An arginine on one of this target's helices offers a binder two kinds of partner at once: a positively charged tip and a long hydrocarbon stem. The target is a CBS domain-containing protein from Actinomycetes, and facing it is an 83-residue minibinder.

Target sequence: MATVREIMTRNPECAQTDHTLQAAAEQMERLGVGGLPICGPENRLKGMITDRDIVVRGLARGRRLDTPVGELNQGEAVTVGADDSTDELLSTMTHHQVKRLPVIDGDRLVGIVTIADAARALPNPESGDLLDALSME

Starting binder: SEIEVLYTMRQIGITIHQITAASKVIAKIIQKGFEEGKTPLEIYEGAKDYMEILTLLITPLINLLEELERAVKKYKKELAENN

Predicted structure:
């Protein structure tokens, strides 16, 4: 069984708490991702910000695009350990209803792992269309 | 708002596409299992992780449909107040 460390994307880019919602959205577009970890000094995870957060909790509630990302940070990101198994990863994603998780090793952010990464680790030669579909976000 | 409605509609479309793809994998595992004479437990073990992925996709779809209904009602009220 593969570990999260083996399937994750290393060296994740972070959003900073003082970045604007617009800057975070531009960062997501440039990277082709739907979410970013929010980080502090020494790559310490502070939370998570998603395109959904920007739209639903930000703009739809009347927040301006110059709002700092930190104002939408809820502080308690769901995470997964780098040494967790793929089965543990899928269980965490299902339990918390999330498709993207920051990966931690101790108290440090070391990667990002997605539902597409988890599916790619599963053995099935006919899953190509599924992997393509899961990479849409 | 209009942006909330449009975003929610797009997320529904993407999620349905993903559900369709996952369902096809599961269906093929089950069909091949029967064709190969596998036991029900063997078929389940081959499909269970994909079933978990499908569950992860179906639950948010239900929430998105409810969100769309609420967002549309709010947007209709906004349009009526501007007329």
């Amino acid at each position: 069984m593969a570990t999260v460390r083996e399937i994750m994307t290393r060296n994740p880019e972070c959003a900073q708490t003082d970045h604007t919602l617009q800057a975070a959205a531009e960062q997501m577009e440039r990277l082709g991702v739907g979410g970013l970890p929010i980080c502090g000094p020494e790559n310490r995870l502070k939370g998570m910000i998603t395109d959904r957060d920007i739209v639903v909790r930000g703009l739809a509630r009347g927040r301006r695009l110059d709002t700092p990302v930190g104002e939408l940070n809820q502080g308690e990101a769901v995470t997964v350990g780098a040494d967790d198994s793929t089965d543990e990863l899928l269980s965490t994603m299902t339990h918390h209803q999330v498709k993207r998780l920051p990966v931690i090793d101790g108290d440090r952010l070391v990667g990002i792992v997605t539902i597409a990464d988890a599916a790619r680790a599963l053995p099935n030669p006919e899953s190509g269309d599924l992997l393509d579909a899961l990479s849409m976000e | 708002s209009e942006i909330e409605v449009l975003y929610t509609m797009r997320q529904i479309g993407i999620t349905i596409h993903q559900i369709t793809a996952a369902s096809k994998v599961i269906a093929k595992i089950i069909q091949k299992g029967f064709e190969e004479g596998k036991t029900p437990l063997e078929i389940y073990e081959g499909a269970k992780d994909y079933m978990e992925i499908l569950t992860l996709l179906i639950t948010p779809l239900i929430n998105l449909l409810e969100e769309l209904e609420r967002a549309v009602k709010k947007y209709k009220k906004e349009l009526a107040e501007n007329n």

All structures and binding effects here are computed, not measured.

That arginine, target Arg52, starts out touching binder Tyr7 and forming a salt bridge with binder Glu67. The binder's first helix also runs along target Leu130, Ala133 and Leu134, while its second covers target Leu90, Met93 and Ile115. Each design makes its edits to the running best binder, and they carry forward only if the prediction improves.

## Design 1: Three polar swaps

The model suggests that Tyr7→Gln, Asp49→Glu and Glu52→Asn leave affinity far lower than before. Originally, Tyr7 hydrogen-bonds to target Asp51, and both acids rest on target Leu90. The variant cannot be placed reliably, so no new contacts are available to explain the drop.

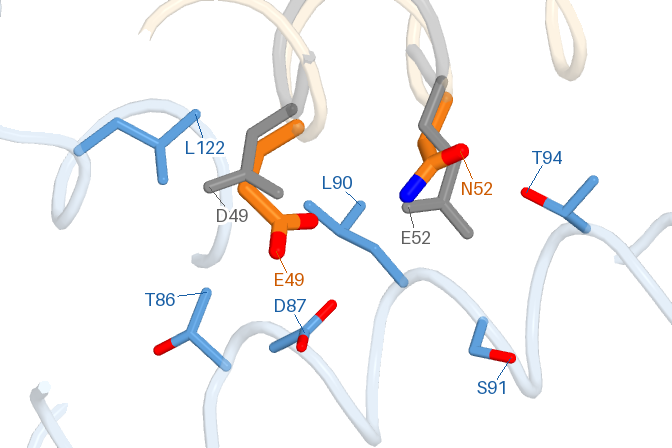
Asp49→Glu and Glu52→Asn near target Asp87, Leu90 and Ser91, with old side chains gray, new ones orange and target residues blue. The close-ups each come from a single predicted structure, whose polar contacts are dashed; the description keeps to bonds found in a majority of the models.

## Design 2: Positions 7 and 56

In the computational screen, Tyr7→Phe with Leu56→Gln is predicted to weaken binding sharply. Again, no dependable complex emerges. Phenylalanine lacks the hydroxyl for bonding to target Asp51, and glutamine brings a polar amide where leucine meets target Met93 and Ile115. Either could contribute.

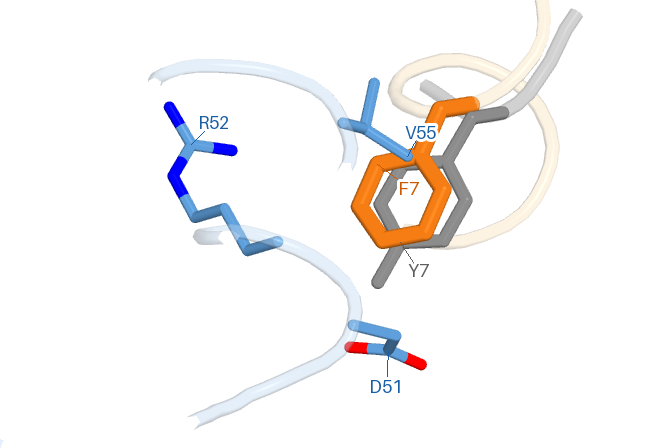
Tyr7→Phe beside target Asp51, Arg52 and Val55.

## Design 3: Moving a negative charge

The Glu52→Leu, Pro60→Asp variant is predicted to perform better than the running best, and both edits stay. Leu52 keeps the contact with target Leu90, now hydrocarbon against hydrocarbon, and makes a backbone hydrogen bond to target Thr94. Where proline only grazes target Gln97, Asp60 forms salt bridges with target Arg52 and Lys99. Both matches plausibly help, although binder Tyr7 loses hold of target Asp51.

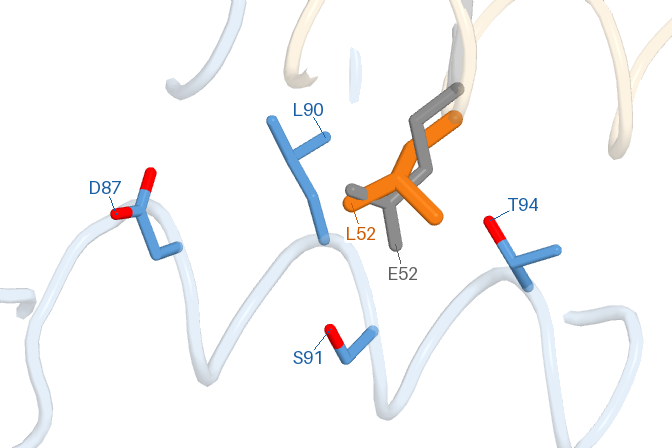
Glu52→Leu beside target Leu90, Ser91 and Thr94.

## Design 4: Serine at 63

The model suggests that Asn63→Ser leaves affinity higher than before, so it is kept. The residue merely trades a faint contact with target Gln97 for one with target Arg52. The benefit may be indirect: binder Tyr7 regains its hydrogen bond to target Asp51, and binder Asp60 settles against target Lys99.

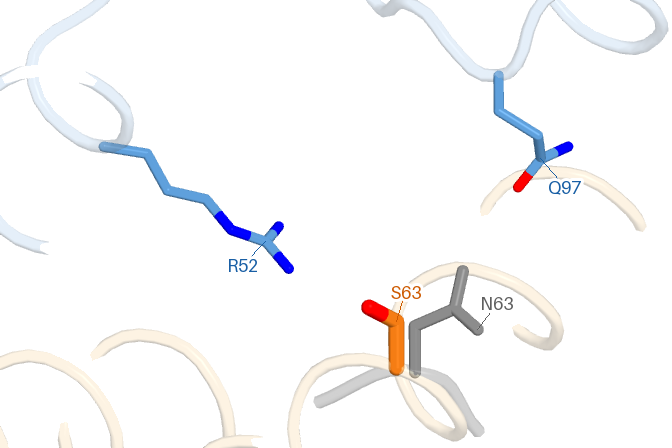
Asn63→Ser near target Arg52 and Gln97.

## Design 5: Positions 17 and 60

His17→Tyr with Asp60→Lys is predicted to weaken binding greatly. Tyr17 keeps target Ala133 and adds Met136, so the charge reversal is the likelier cause. Lys60 pairs with target Glu137, but gives up the bridges to target Arg52 and Lys99 and puts a positive charge beside the latter.

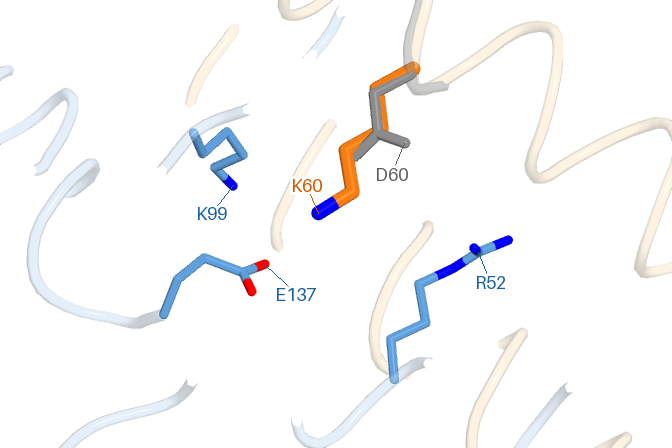
Asp60→Lys among target Arg52, Lys99 and Glu137.

## Design 6: Positions 20 and 50

The Thr20→Asp, Tyr50→Phe variant performs on par with the running best in the model, and is set aside. Position 20 has no steady target contact either way. Phe50 loses a hydrogen bond to the backbone of target Asn124 but still lies against target Leu122 and Leu130, suggesting that the ring matters more than the hydroxyl.

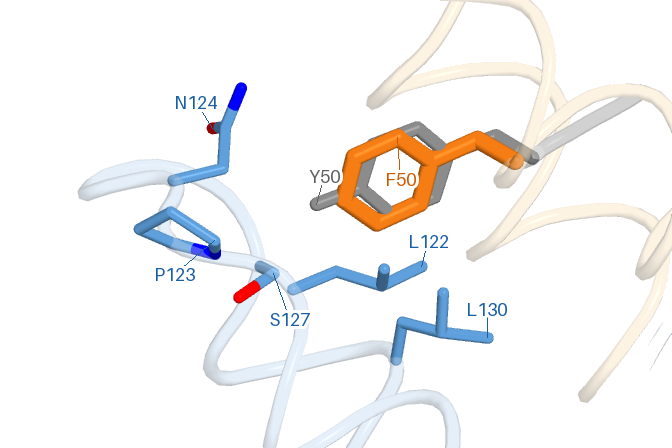
Tyr50→Phe beside target Leu122, Asn124 and Leu130.

## Design 7: Around the arginine

The model suggests that Glu4→Tyr, Tyr7→His and Leu64→Lys leave affinity lower than before. Position 4 shifts from target Ala60 to Val56, and His7 retains only target Val55. Lys64 abandons leucine's contact with target Arg52 and sits near the like-charged target Lys99. Binder Asp60 also loses its bridge to the arginine, so disruption there may explain the decline.

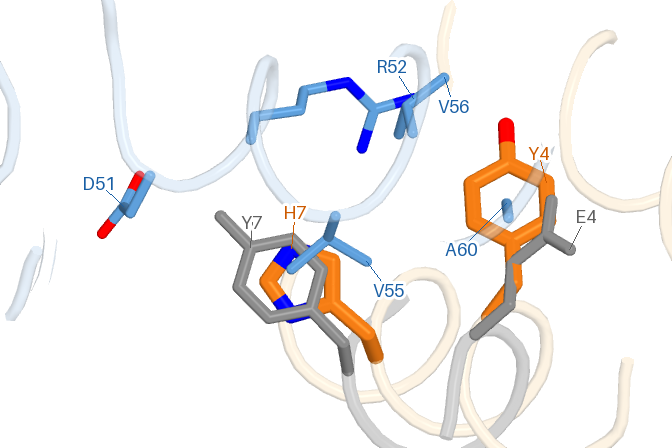
Tyr7→His and Glu4→Tyr near target Asp51, Arg52, Val55, Val56 and Ala60.

## Design 8: Positions 19, 50 and 74

In the screen, Ile19→Thr, Tyr50→Phe and Lys74→Glu are predicted to leave binding about unchanged, and none is kept. Position 19 stays off the interface, and Phe50 preserves the ring's packing. Glu74 drops lysine's hydrogen bond to the backbone of target Ala60, apparently at little cost.

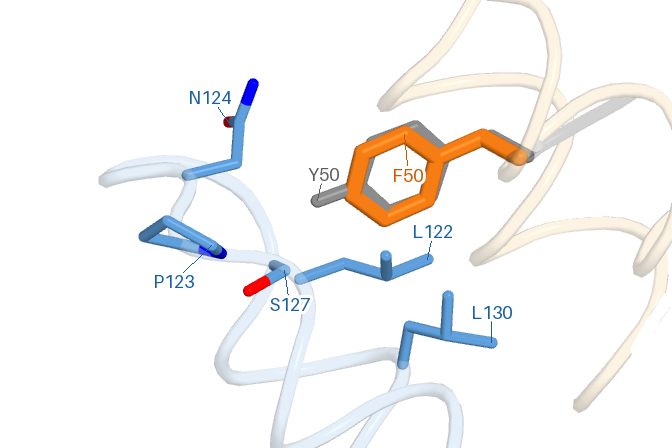
Tyr50→Phe with target Leu122, Asn124, Ser127 and Leu130.

## Design 9: Positions 8, 50 and 66

The Thr8→Leu, Tyr50→Phe, Glu66→Lys variant is predicted to outperform the running best, and replaces it. Leu8 now brushes target Val56, while position 66 remains without a steady partner. Nearby, binder Glu4 gains packing against target Val55, and binder Tyr7 against target Asp51. Phe50 has appeared in two neutral designs, which hints at the other edits, but neither is tested alone.

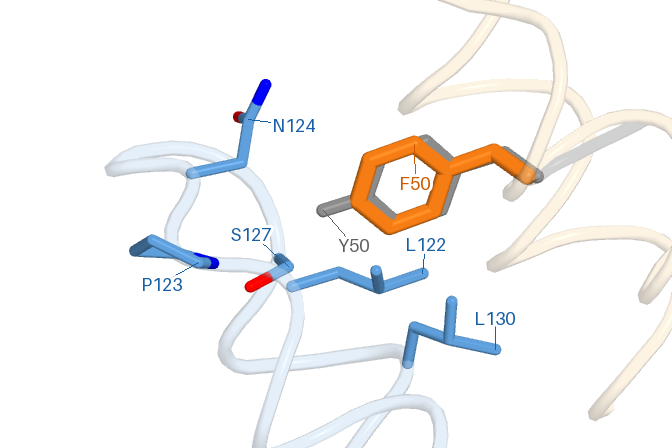
Tyr50→Phe near target Leu122, Pro123, Asn124 and Leu130.

## Design 10: Trading hydroxyls

The model suggests that Tyr7→Phe, Asp49→Asn and Phe50→Tyr leave affinity about where it was, so the running best stands. Phe7 keeps its packing without tyrosine's hydrogen bonds. Asn49 replaces a like-charge encounter with a hydrogen bond to target Asp87, and Tyr50 bonds to target Asn124 again. These effects may cancel, but tolerance of Phe7 here points toward Leu56→Gln as the trouble in design 2.

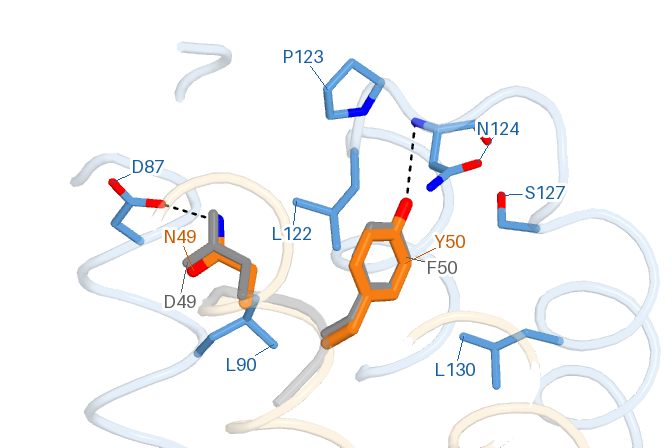
Phe50→Tyr and Asp49→Asn near target Asp87, Leu90, Leu122 and Asn124.

## Design 11: Three charged positions

Asp49→Asn, Asp60→Met and Lys74→Glu are together predicted to weaken binding. Asn49 rests against target Asp87, and Glu74 again lets go of target Ala60, but both edits have appeared in neutral designs. Suspicion therefore falls on Met60, which touches target Val98 and Lys99 but cannot form aspartate's salt bridges.

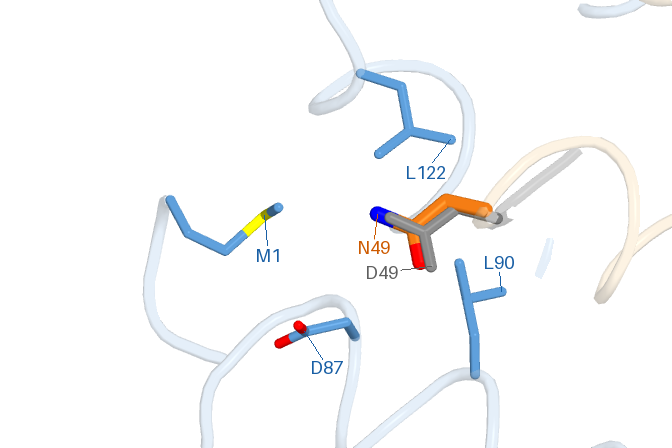
Asp49→Asn beside target Asp87, Leu90 and Leu122.

## Design 12: Two glycines and an isoleucine

The Asp49→Gly, Met51→Ile, Thr59→Gly variant performs better than the running best in the model, and all three edits carry forward. Gly49 removes a negative charge beside target Asp87, Gly59 retains little of threonine's contact with target Gln97, and position 51 stays off the interface. Elsewhere, binder Ile29 reaches target Asn124 and binder Leu57 reaches target Ile115. Less repulsion and a small shift in fit may help, though the contacts do not settle it.

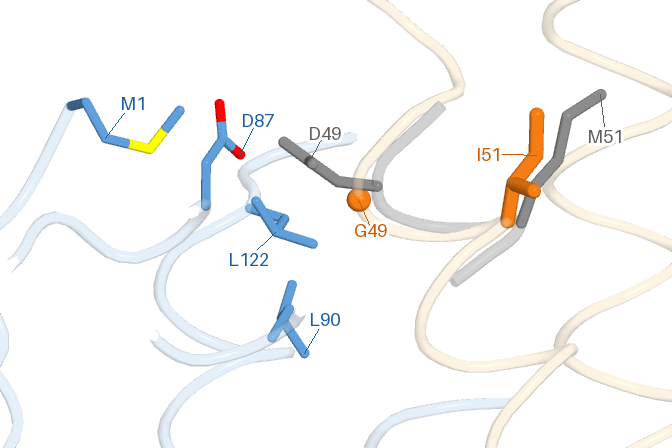
Asp49→Gly and Met51→Ile, shown with target Asp87, Leu90 and Leu122.

## Design 13: Positions 8, 21 and 56

The model suggests that Leu8→His, Ala21→Arg and Leu56→Lys leave affinity far lower than before. No reliable arrangement is found. Beforehand, Leu8 only skims target Val56, but Ala21 fits against target Asp129 and Leu130, and Leu56 nestles among target Met93, Val98 and Ile115. Crowding at 21 and a buried charge at 56 are both plausible costs.

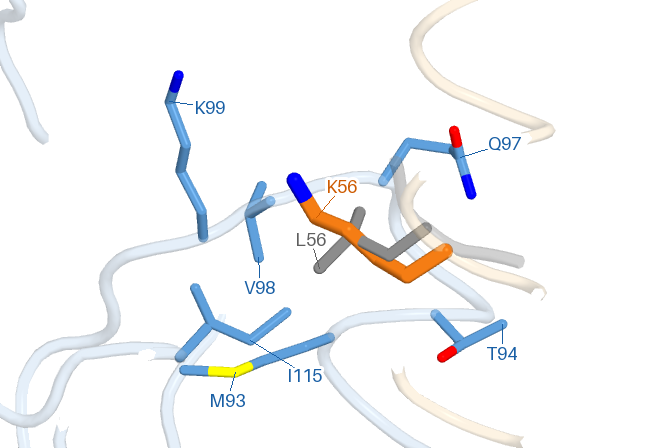
Leu56→Lys among target Met93, Val98, Lys99 and Ile115.

## Design 14: Methionine at 56

In the screen, Leu56→Met is predicted to weaken binding. Methionine loses target Met93 and picks up target Lys99, while binder Leu57 and Asp60 each lose packing. Since this edit stands alone and stays hydrophobic, leucine's branched shape seems to matter.

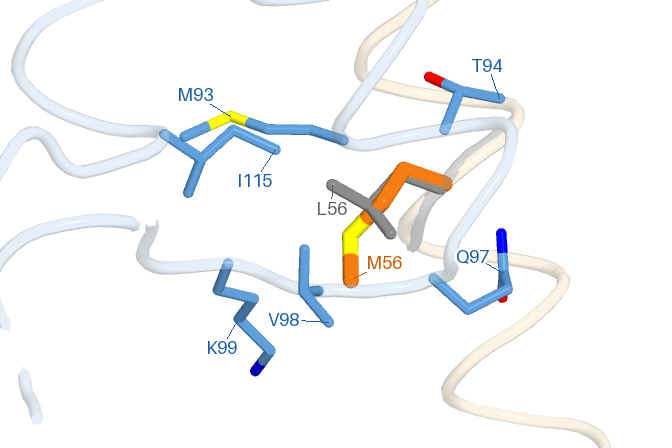
Leu56→Met among target Met93, Thr94, Lys99 and Ile115.

## Design 15: Resizing hydrophobic residues

The Ala22→Val, Leu56→Phe, Leu57→Val variant is predicted to perform far worse than the running best. Val22 still meets target Leu130, but Phe56 misses target Met93, and the shorter Val57 no longer reaches target Ile115. Binder Asp60 also loses its bridge to target Lys99, suggesting that a poor fit disturbs nearby charge pairing.

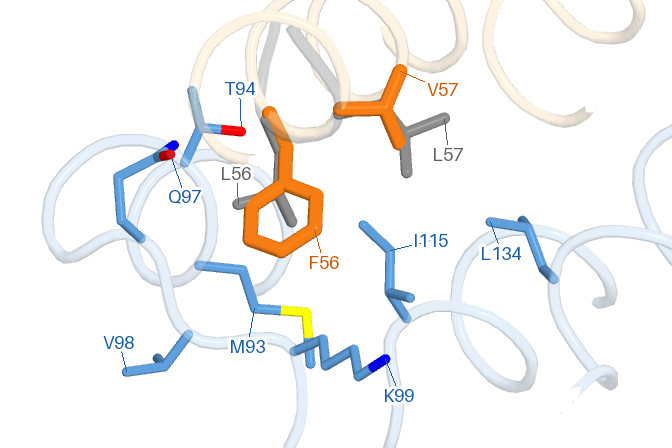
Leu56→Phe and Leu57→Val near target Met93, Lys99, Ile115 and Leu134.

## Design 16: Two aromatic side chains

The model suggests that Gln18→Trp and Gly49→Phe leave affinity much lower than before. Trp18 keeps glutamine's contacts with target Ala133 and Leu134 and adds target Lys99 and Glu137. Phe49 lies against target Met1, Asp87, Leu90 and Leu122, where glycine makes little contact. Binder Asp60 loses packing against target Lys99, but the contacts hardly explain so large a drop.

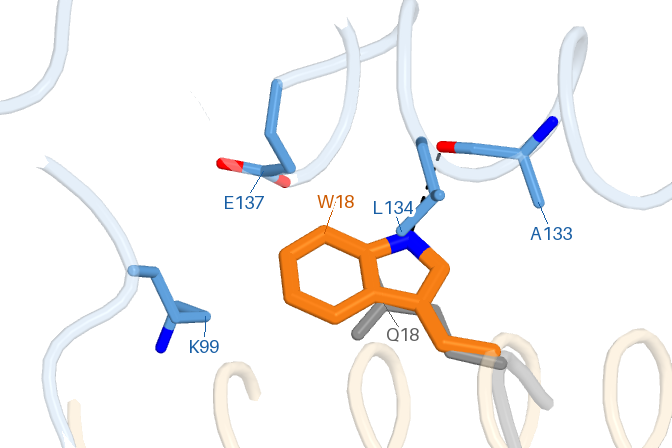
Gln18→Trp beside target Lys99, Ala133, Leu134 and Glu137.

## Design 17: Positions 21, 57 and 60

Ala21→Ser, Leu57→Lys and Asp60→Glu are predicted to weaken binding severely. Ser21 keeps target Leu130 but loses target Asp129. Lys57 leaves target Ile115 and pairs with target Glu137, close to the positive target Lys99. The longer Glu60 still bridges to that lysine, but loses target Arg52 and approaches the negative Glu137. Lost packing and misplaced charges may both contribute.

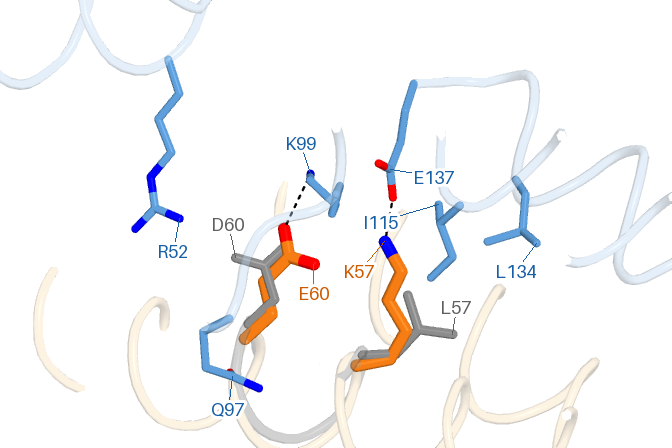
Asp60→Glu and Leu57→Lys among target Arg52, Lys99, Ile115 and Glu137.

## What this target wants

Design 12 is the overall best, with a confidently modelled interface and predicted binding far better than the start. It carries Thr8→Leu, Asp49→Gly, Tyr50→Phe, Met51→Ile, Glu52→Leu, Thr59→Gly, Pro60→Asp, Asn63→Ser and Glu66→Lys.

Final binder: SEIEVLYLMRQIGITIHQITAASKVIAKIIQKGFEEGKTPLEIYEGAKGFILILTLLIGDLISLLKELERAVKKYKKELAENN

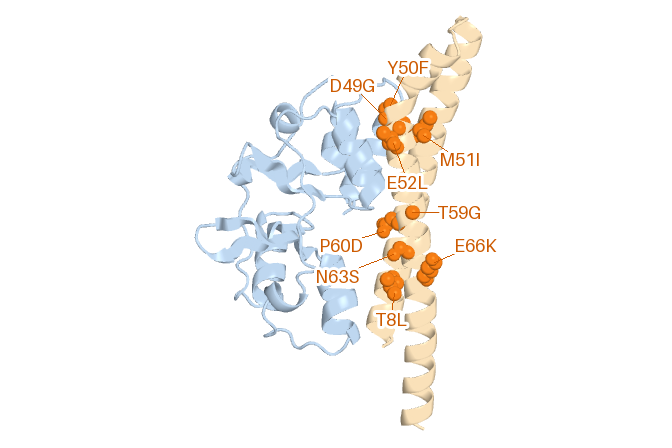
The final complex, with the target pale blue, the binder pale orange and side chains that differ from the start as orange spheres.

The predictions favor a hydrophobic face on the binder's second helix, with Leu52, Ile53, Leu56 and Leu57 covering target Leu90, Met93 and Ile115. Beside it, they favor aspartate at binder position 60, bridging target Arg52 and Lys99, and a small serine at 63. Every design that replaces Leu56 or Asp60 fares worse, though usually with other edits present.

At binder positions 7 and 50, the model accepts tyrosine or phenylalanine, the first position against target Arg52 and Val55, the second against target Leu122 and Leu130. The best design also keeps Gln18 bonded to the backbone of target Ala133, and small alanines at 21 and 22 against target Leu130.

The predictions disfavor designs that put lysine near target Lys99, polar groups at binder positions 56 or 57, or large rings at 18 and 49 together. Here, a side chain of suitable shape and charge appears to count for more than one that simply touches more of the target.